Mutating a nanobody against a Lokiarchaeota TrmB domain protein

The target is the transcription regulator TrmB N-terminal domain-containing protein from Candidatus Lokiarchaeota archaeon.

Target sequence: MTADTISEVVYAENLRPLQADLITLLEEKGGLNRTQIVTELLIPRTTAYDNLAELIELGLVEKTSKQINNRGRPVIFFQRTKKPLIY

Starting nanobody, numbered sequentially along the chain: QVKLQESGGGLVQPGESLTLSCAVSVRDFSLLNMGWYRQAPGKQREMVASIDSYGTTDYLDSVKGRFTVSRDNTKNTVKLQMNSLKPEDTAIYYCNALAREGRLLVRYWGQGTQVTVSS

Folding the sequences together gives this model.
Amino acid sequence: MTADTISEVVYAENLRPLQADLITLLEEKGGLNRTQIVTELLIPRTTAYDNLAELIELGLVEKTSKQINNRGRPVIFFQRTKKPLIY
Amino acid sequence: QVKLQESGGGLVQPGESLTLSCAVSVRDFSLLNMGWYRQAPGKQREMVASIDSYGTTDYLDSVKGRFTVSRDNTKNTVKLQMNSLKPEDTAIYYCNALAREGRLLVRYWGQGTQVTVSS
């Protein structure tokens, strides 16, 4: 047994419609930053942020950072994890 | 299928106003998220305004307070009111729709309408 390998199962029917849209988008496009996500889904920035935060809490989405320039701040991308989603 | 047709572009002087309109041909317009994008020569396409299926709006920071997006679910139209136009607003403006079709997200674009603000 490891509690870390038996995490809470997430059912797709229990996601809000926008959360399902976010999962679909990230599975289709790979990792995206917040600006890309709002432009792709045509939703308000605050709505995207709130729902991404919930998906991260569920373990379905993770933040990653990518250095674009040698001296610039890393850009935060959101990407789908490998945690299964039960349809 | 969703079909989009923009209108209302043109040549104006700085400080003037234009209203862009997007006629949307679809079975259930009220379910769509809608947006306006623009692309100036040599620049990346950028979202200018969005209005989701609940009517909640968002705007590019540089146009906030000058542009207003609205939708009319009885006429299947989306409008962009552009006030206090500046030369930097010169671009091709595109209407965009996002539809849920089953488990897929399907994106539709209009052909665009040119807005030119003389310098």

All structures and binding changes here are computed predictions, not experimental observations.

1. The first trial makes the nanobody mutations N33R and T57P. N33, in CDR1, hydrogen-bonds to the backbone of target L41 and rests against L42, while T57, in CDR2, only grazes target P44. The pair is predicted to be damaging, so the starting design remains the reference. The variant cannot be placed reliably on the target, and the two effects cannot be separated.

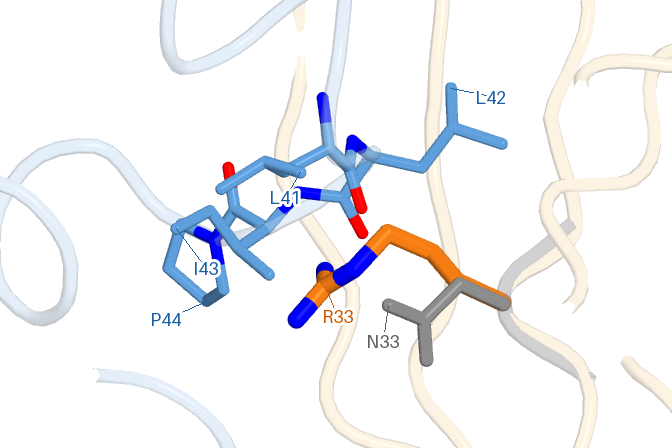
N33R near target L41, L42, I43 and P44, overlaid on the reference pose, with the old side chain gray, the new one orange and target residues blue. These views use one predicted model apiece and draw its polar contacts as dashes; the text follows the consensus of the predictions, so the two can differ.

2. S50A and D58N in CDR2 are combined with R107H in CDR3. S50 contacts target L42. D58 contacts target P44 and makes a salt bridge and a backbone hydrogen bond with R45, and R107 makes the same two kinds of bond with target E40. The modelled interface improves, and this becomes the reference. A50 and N58 retain their packing, while H107 keeps the backbone bond and reaches target L42. Both salt bridges and the hydrogen bond to target R45 disappear, as do binder D61's salt bridge to R45 and binder M47's contact with target T39. Fit around the target's L42 loop may matter more than these charge pairs.

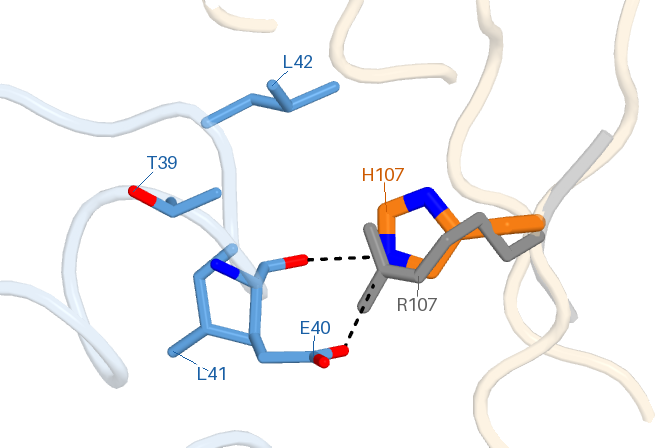
R107H beside target T39, E40, L41 and L42.

3. N58D and H107R restore two starting residues, replacing an asparagine on target P44 and a histidine at target E40 and L42. The reversal is computed to be unfavorable. No dependable binding geometry emerges, but since only S50A remains, at least one of D58N and R107H appears to contribute to the previous gain.

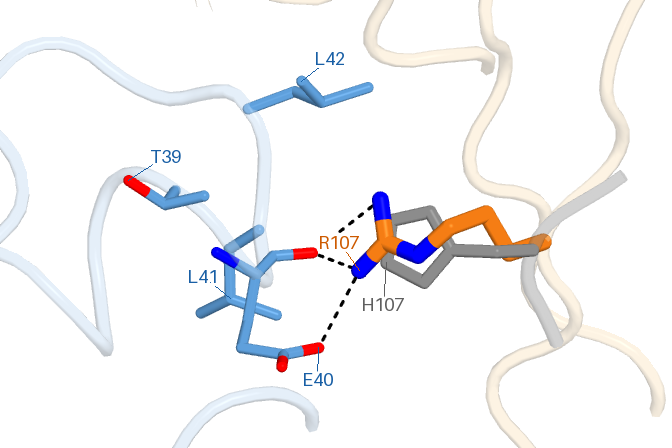
H107R beside target T39, E40, L41 and L42.

4. D52M and N58V make CDR2 more hydrophobic. D52 lightly brushes target L42, I43 and P44, and N58 lies against P44. Together they are predicted to destabilize the complex severely. The variant's placement is uncertain, so contacts cannot show which mutation is responsible.

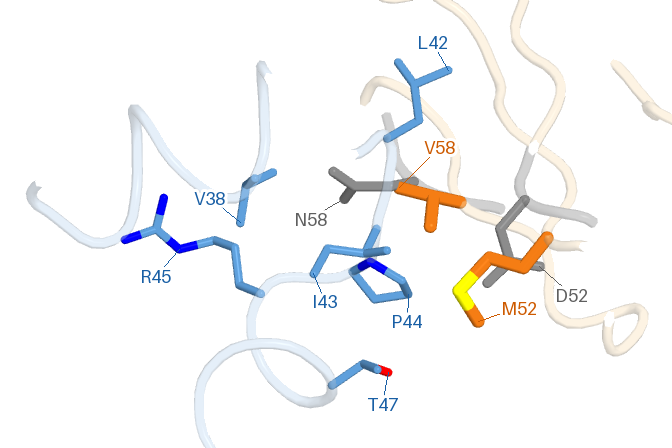
D52M and N58V with target V38, L42, I43, P44, R45 and T47.

5. D52W alone puts a large aromatic ring where aspartate skims target L42, I43 and P44. It is predicted to be highly damaging. There is no trustworthy pose to interpret, but added hydrophobic bulk here is evidently not sufficient in this background.

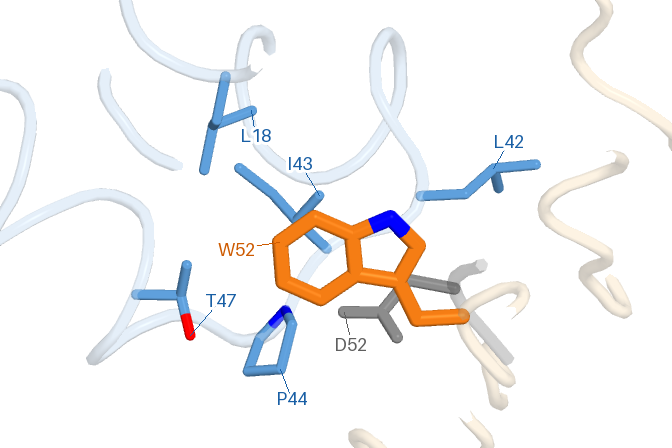
D52W with target L18, L42, I43, P44 and T47.

6. D52W is now paired with N96V in CDR3. Both old residues are at the edge of contact, D52 with target L42 through P44 and N96 with target L42. The combination is predicted to be advantageous and becomes the reference. W52 lies against target I43, P44 and T47, while V96 still only grazes L42. Binder M47 regains target T39, and binder Y37 and H107 lose their packing against target L42. N96V is the sole difference from trial 5, so valine makes the difference when tryptophan is present. Perhaps removing a polar amide beside the target's leucine lets that loop settle where the ring can reach it.

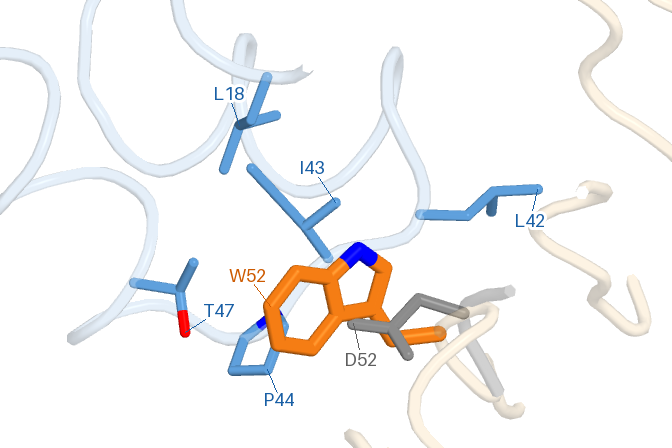
D52W, in the variant also carrying N96V, with target L18, L42, I43, P44 and T47.

7. N33A trims the asparagine that bonds to the backbone of target L41 and touches L42. The modelled interface deteriorates sharply, leaving no well-defined binding mode. A methyl side chain cannot hydrogen-bond, so the loss of that anchor is a likely cause.

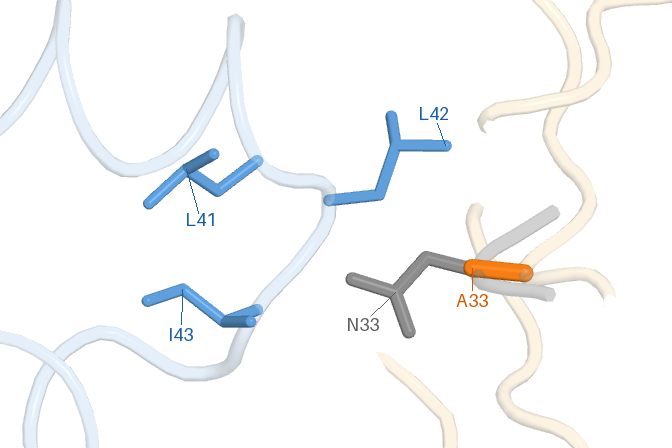
N33A beside target L41, L42 and I43.

8. N33R, this time alone, replaces the same contact with target L41 and L42 by a long, charged side chain. It is computed to be strongly unfavorable. Yet R33 keeps both interactions and adds a salt bridge to target D21. Binder W52 and N58 gain hydrogen bonds to the target backbone and Y37 regains target L42, although binder M47 and T56 lose their hold on target L42 and P44, respectively. These contacts do not explain so large a drop. Taken with alanine, the result suggests that the site needs both the compact size and the polarity of asparagine.

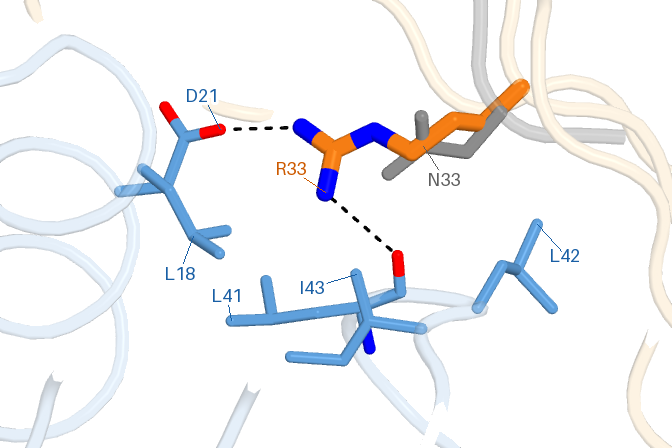
N33R with target L18, D21, L41, L42 and I43.

9. A50L and T56V alter two CDR2 residues that sit against target L42 and P44, respectively. The pair is predicted to destabilize the complex greatly, and no convincing arrangement is found. Leucine may crowd a space that accommodates serine or alanine, though losing the T56 hydroxyl could also matter.

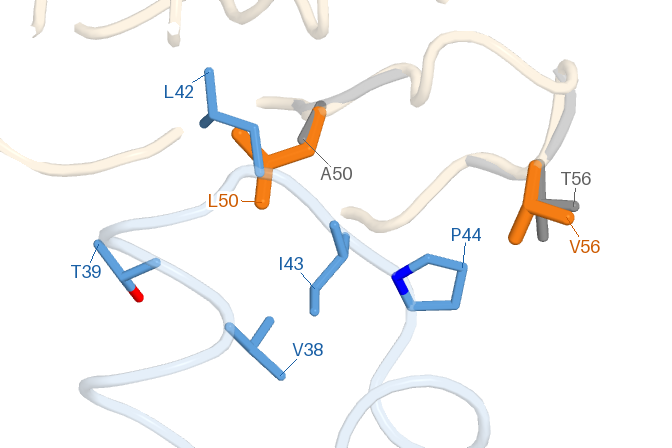
T56V and A50L, overlaid on the reference pose, with target V38, T39, L42, I43 and P44.

10. N33E, W52L and R103K span all three CDRs. N33 holds target L41 and L42, W52 covers target I43, P44 and T47, and R103 both packs against and hydrogen-bonds to target Y87. This set is predicted to be very damaging. Its new contacts are unresolved. Glutamate cannot donate a hydrogen bond as asparagine does, which is one possible cause among the three mutations.

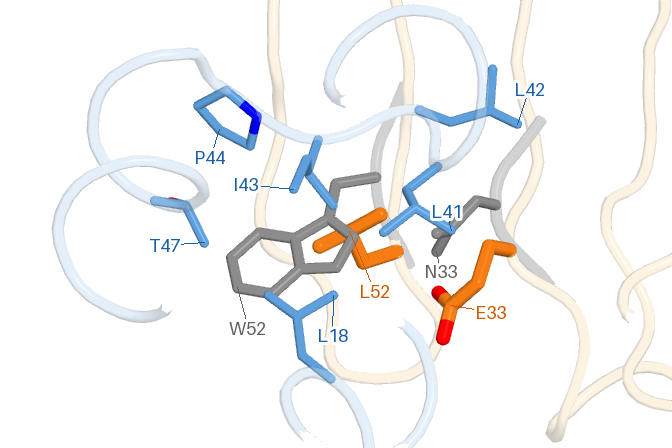
W52L and N33E with target L18, L41, L42, I43, P44 and T47.

11. R103F puts an aromatic ring in place of the CDR3 arginine that rests on and hydrogen-bonds to target Y87. The mutation is computed to be unfavorable. F103 does not stack on the tyrosine and makes only a glancing contact with target T24. Arginine's reach and flexibility probably suit this spot better.

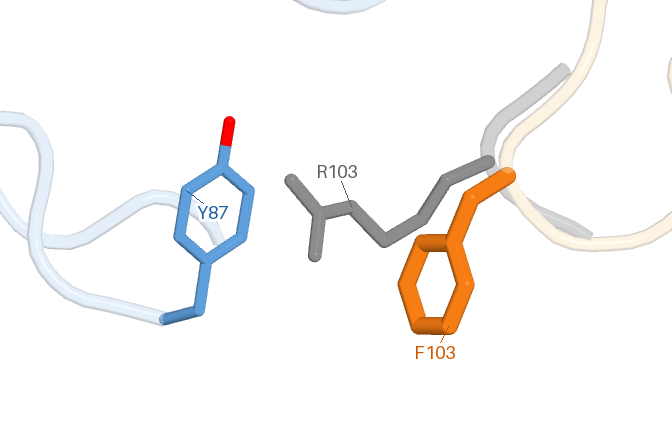
R103F with target Y87.

12. L98F, R100Y and L105W bring three aromatics into CDR3. L98 contacts target L41, R100 forms a salt bridge with target D21, and L105 lies along the target helix at D21, T24 and L25. The modelled interface deteriorates greatly, with no reliable pose. Tyrosine gives up the charge pair and the larger rings may not fit, but neither effect is isolated.

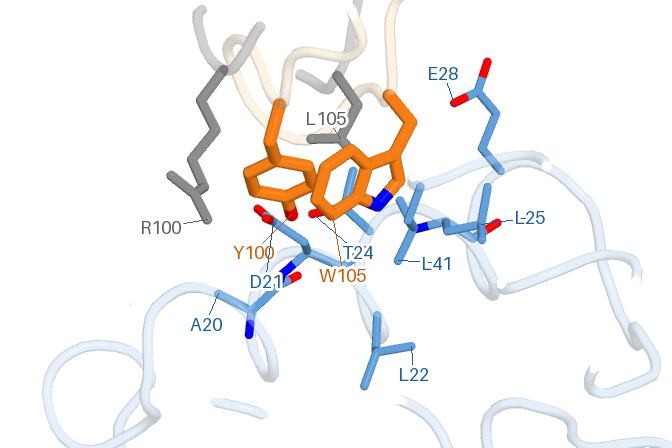
L105W and R100Y, overlaid on the reference pose, with target residues including D21, T24, L25 and L41.

13. W52L alone shrinks the side chain covering target I43, P44 and T47. A large destabilization of the complex is predicted. The binding geometry becomes uncertain, plausibly because leucine, though hydrophobic, cannot span the same surface as an indole ring. This mutation could be enough to account for trial 10.

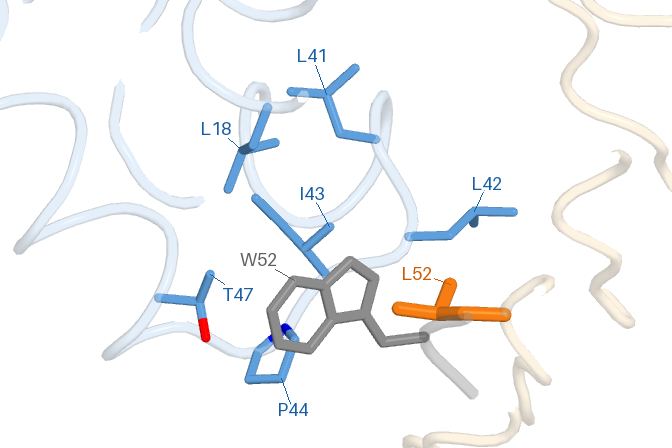
W52L with target L18, L41, L42, I43, P44 and T47.

14. T57P alone changes a CDR2 residue that has no consistent contact with the target. It is predicted to stabilize the complex and is carried forward in the new reference. Proline makes no steady contact either, but its neighbor N58 gains a hydrogen bond to the backbone of target I43, while binder R103 loses its hydrogen bond to target Y87. The benefit is probably indirect, with proline restricting the backbone so that N58 is better placed. In hindsight, N33R is the likelier culprit in trial 1, although the background differs.

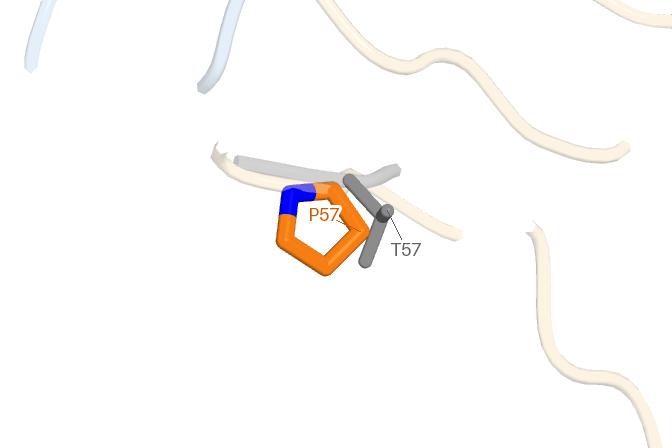
T57P, with no target residue near enough to be drawn.

15. L98E introduces a negative charge where leucine meets target L41. The outcome is computed to be highly unfavorable. No credible pose results, but exchanging a leucine-leucine contact for a carboxylate against a nonpolar surface would be expected to carry a desolvation cost.

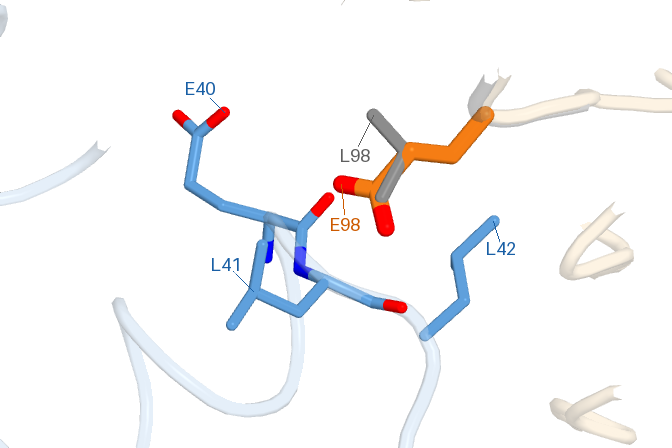
L98E, overlaid on the reference pose, with target E40, L41 and L42.

16. L98F, R100P and R103K change the CDR3 residues that meet target L41, D21 and Y87, respectively. They are predicted to be severely damaging, and the reference stands. With the variant's placement in doubt, the cause is open. Proline removes the charge that pairs with target D21 and may distort the loop, but L98F and R103K have each appeared in another unfavorable set too.

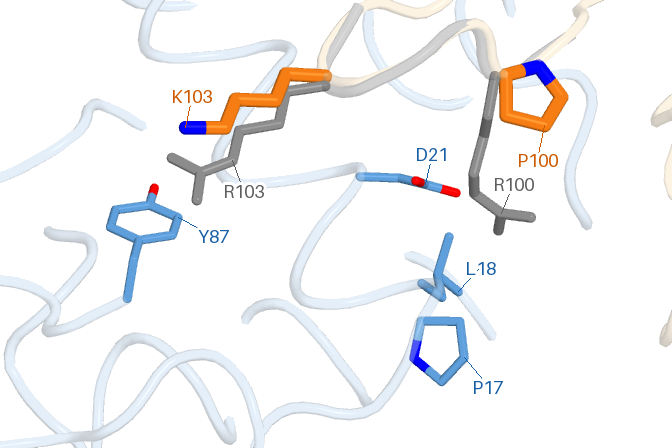
R103K and R100P, overlaid on the reference pose, with target P17, L18, D21 and Y87.

The best design overall comes from trial 14 and carries S50A, D52W, T57P, D58N, N96V and R107H. It is predicted to bind far better than the start, with moderate confidence in its modelled interface.

Final sequence: QVKLQESGGGLVQPGESLTLSCAVSVRDFSLLNMGWYRQAPGKQREMVAAIWSYGTPNYLDSVKGRFTVSRDNTKNTVKLQMNSLKPEDTAIYYCVALAREGRLLVHYWGQGTQVTVSS

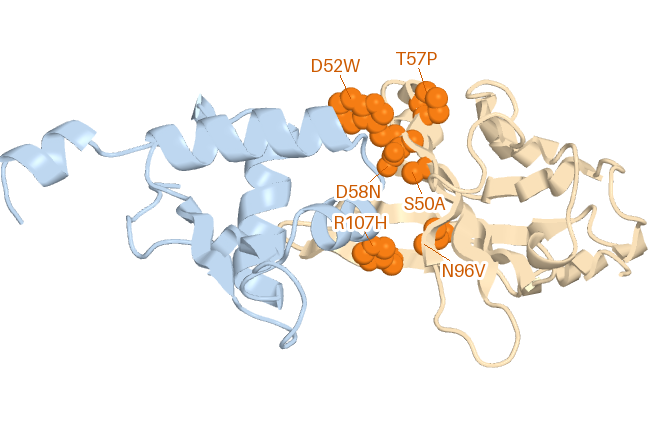
The whole final complex, with the target pale blue, the binder pale orange and side chains that differ from the start as orange spheres.

The predictions favor a binder that grips target T39 through P44 with backbone hydrogen bonds and close packing. Binder Y37, H107, N33 and N58 bond to the backbone of target T39, E40, L41 and I43, respectively, and single mutations strongly support keeping asparagine at 33. Target L42 sits among the binder's nonpolar M47, A50 and V96, while binder L98 covers target L41 and binder T56 meets target P44. A broad tryptophan is favored at binder position 52 provided valine accompanies it at 96, and proline at 57 seems to help by shaping CDR2.

Beyond that stretch, the predictions favor keeping binder R100 opposite target D21, binder L105 against the target helix, and binder R103 on target Y87, though positions 100 and 105 are only tested in groups. They argue against alanine or arginine at binder position 33, leucine at 52, glutamate at 98 and phenylalanine at 103, and more tentatively against extra bulk at 50 or across CDR3. Additional salt bridges are not in themselves a sign of better predicted binding.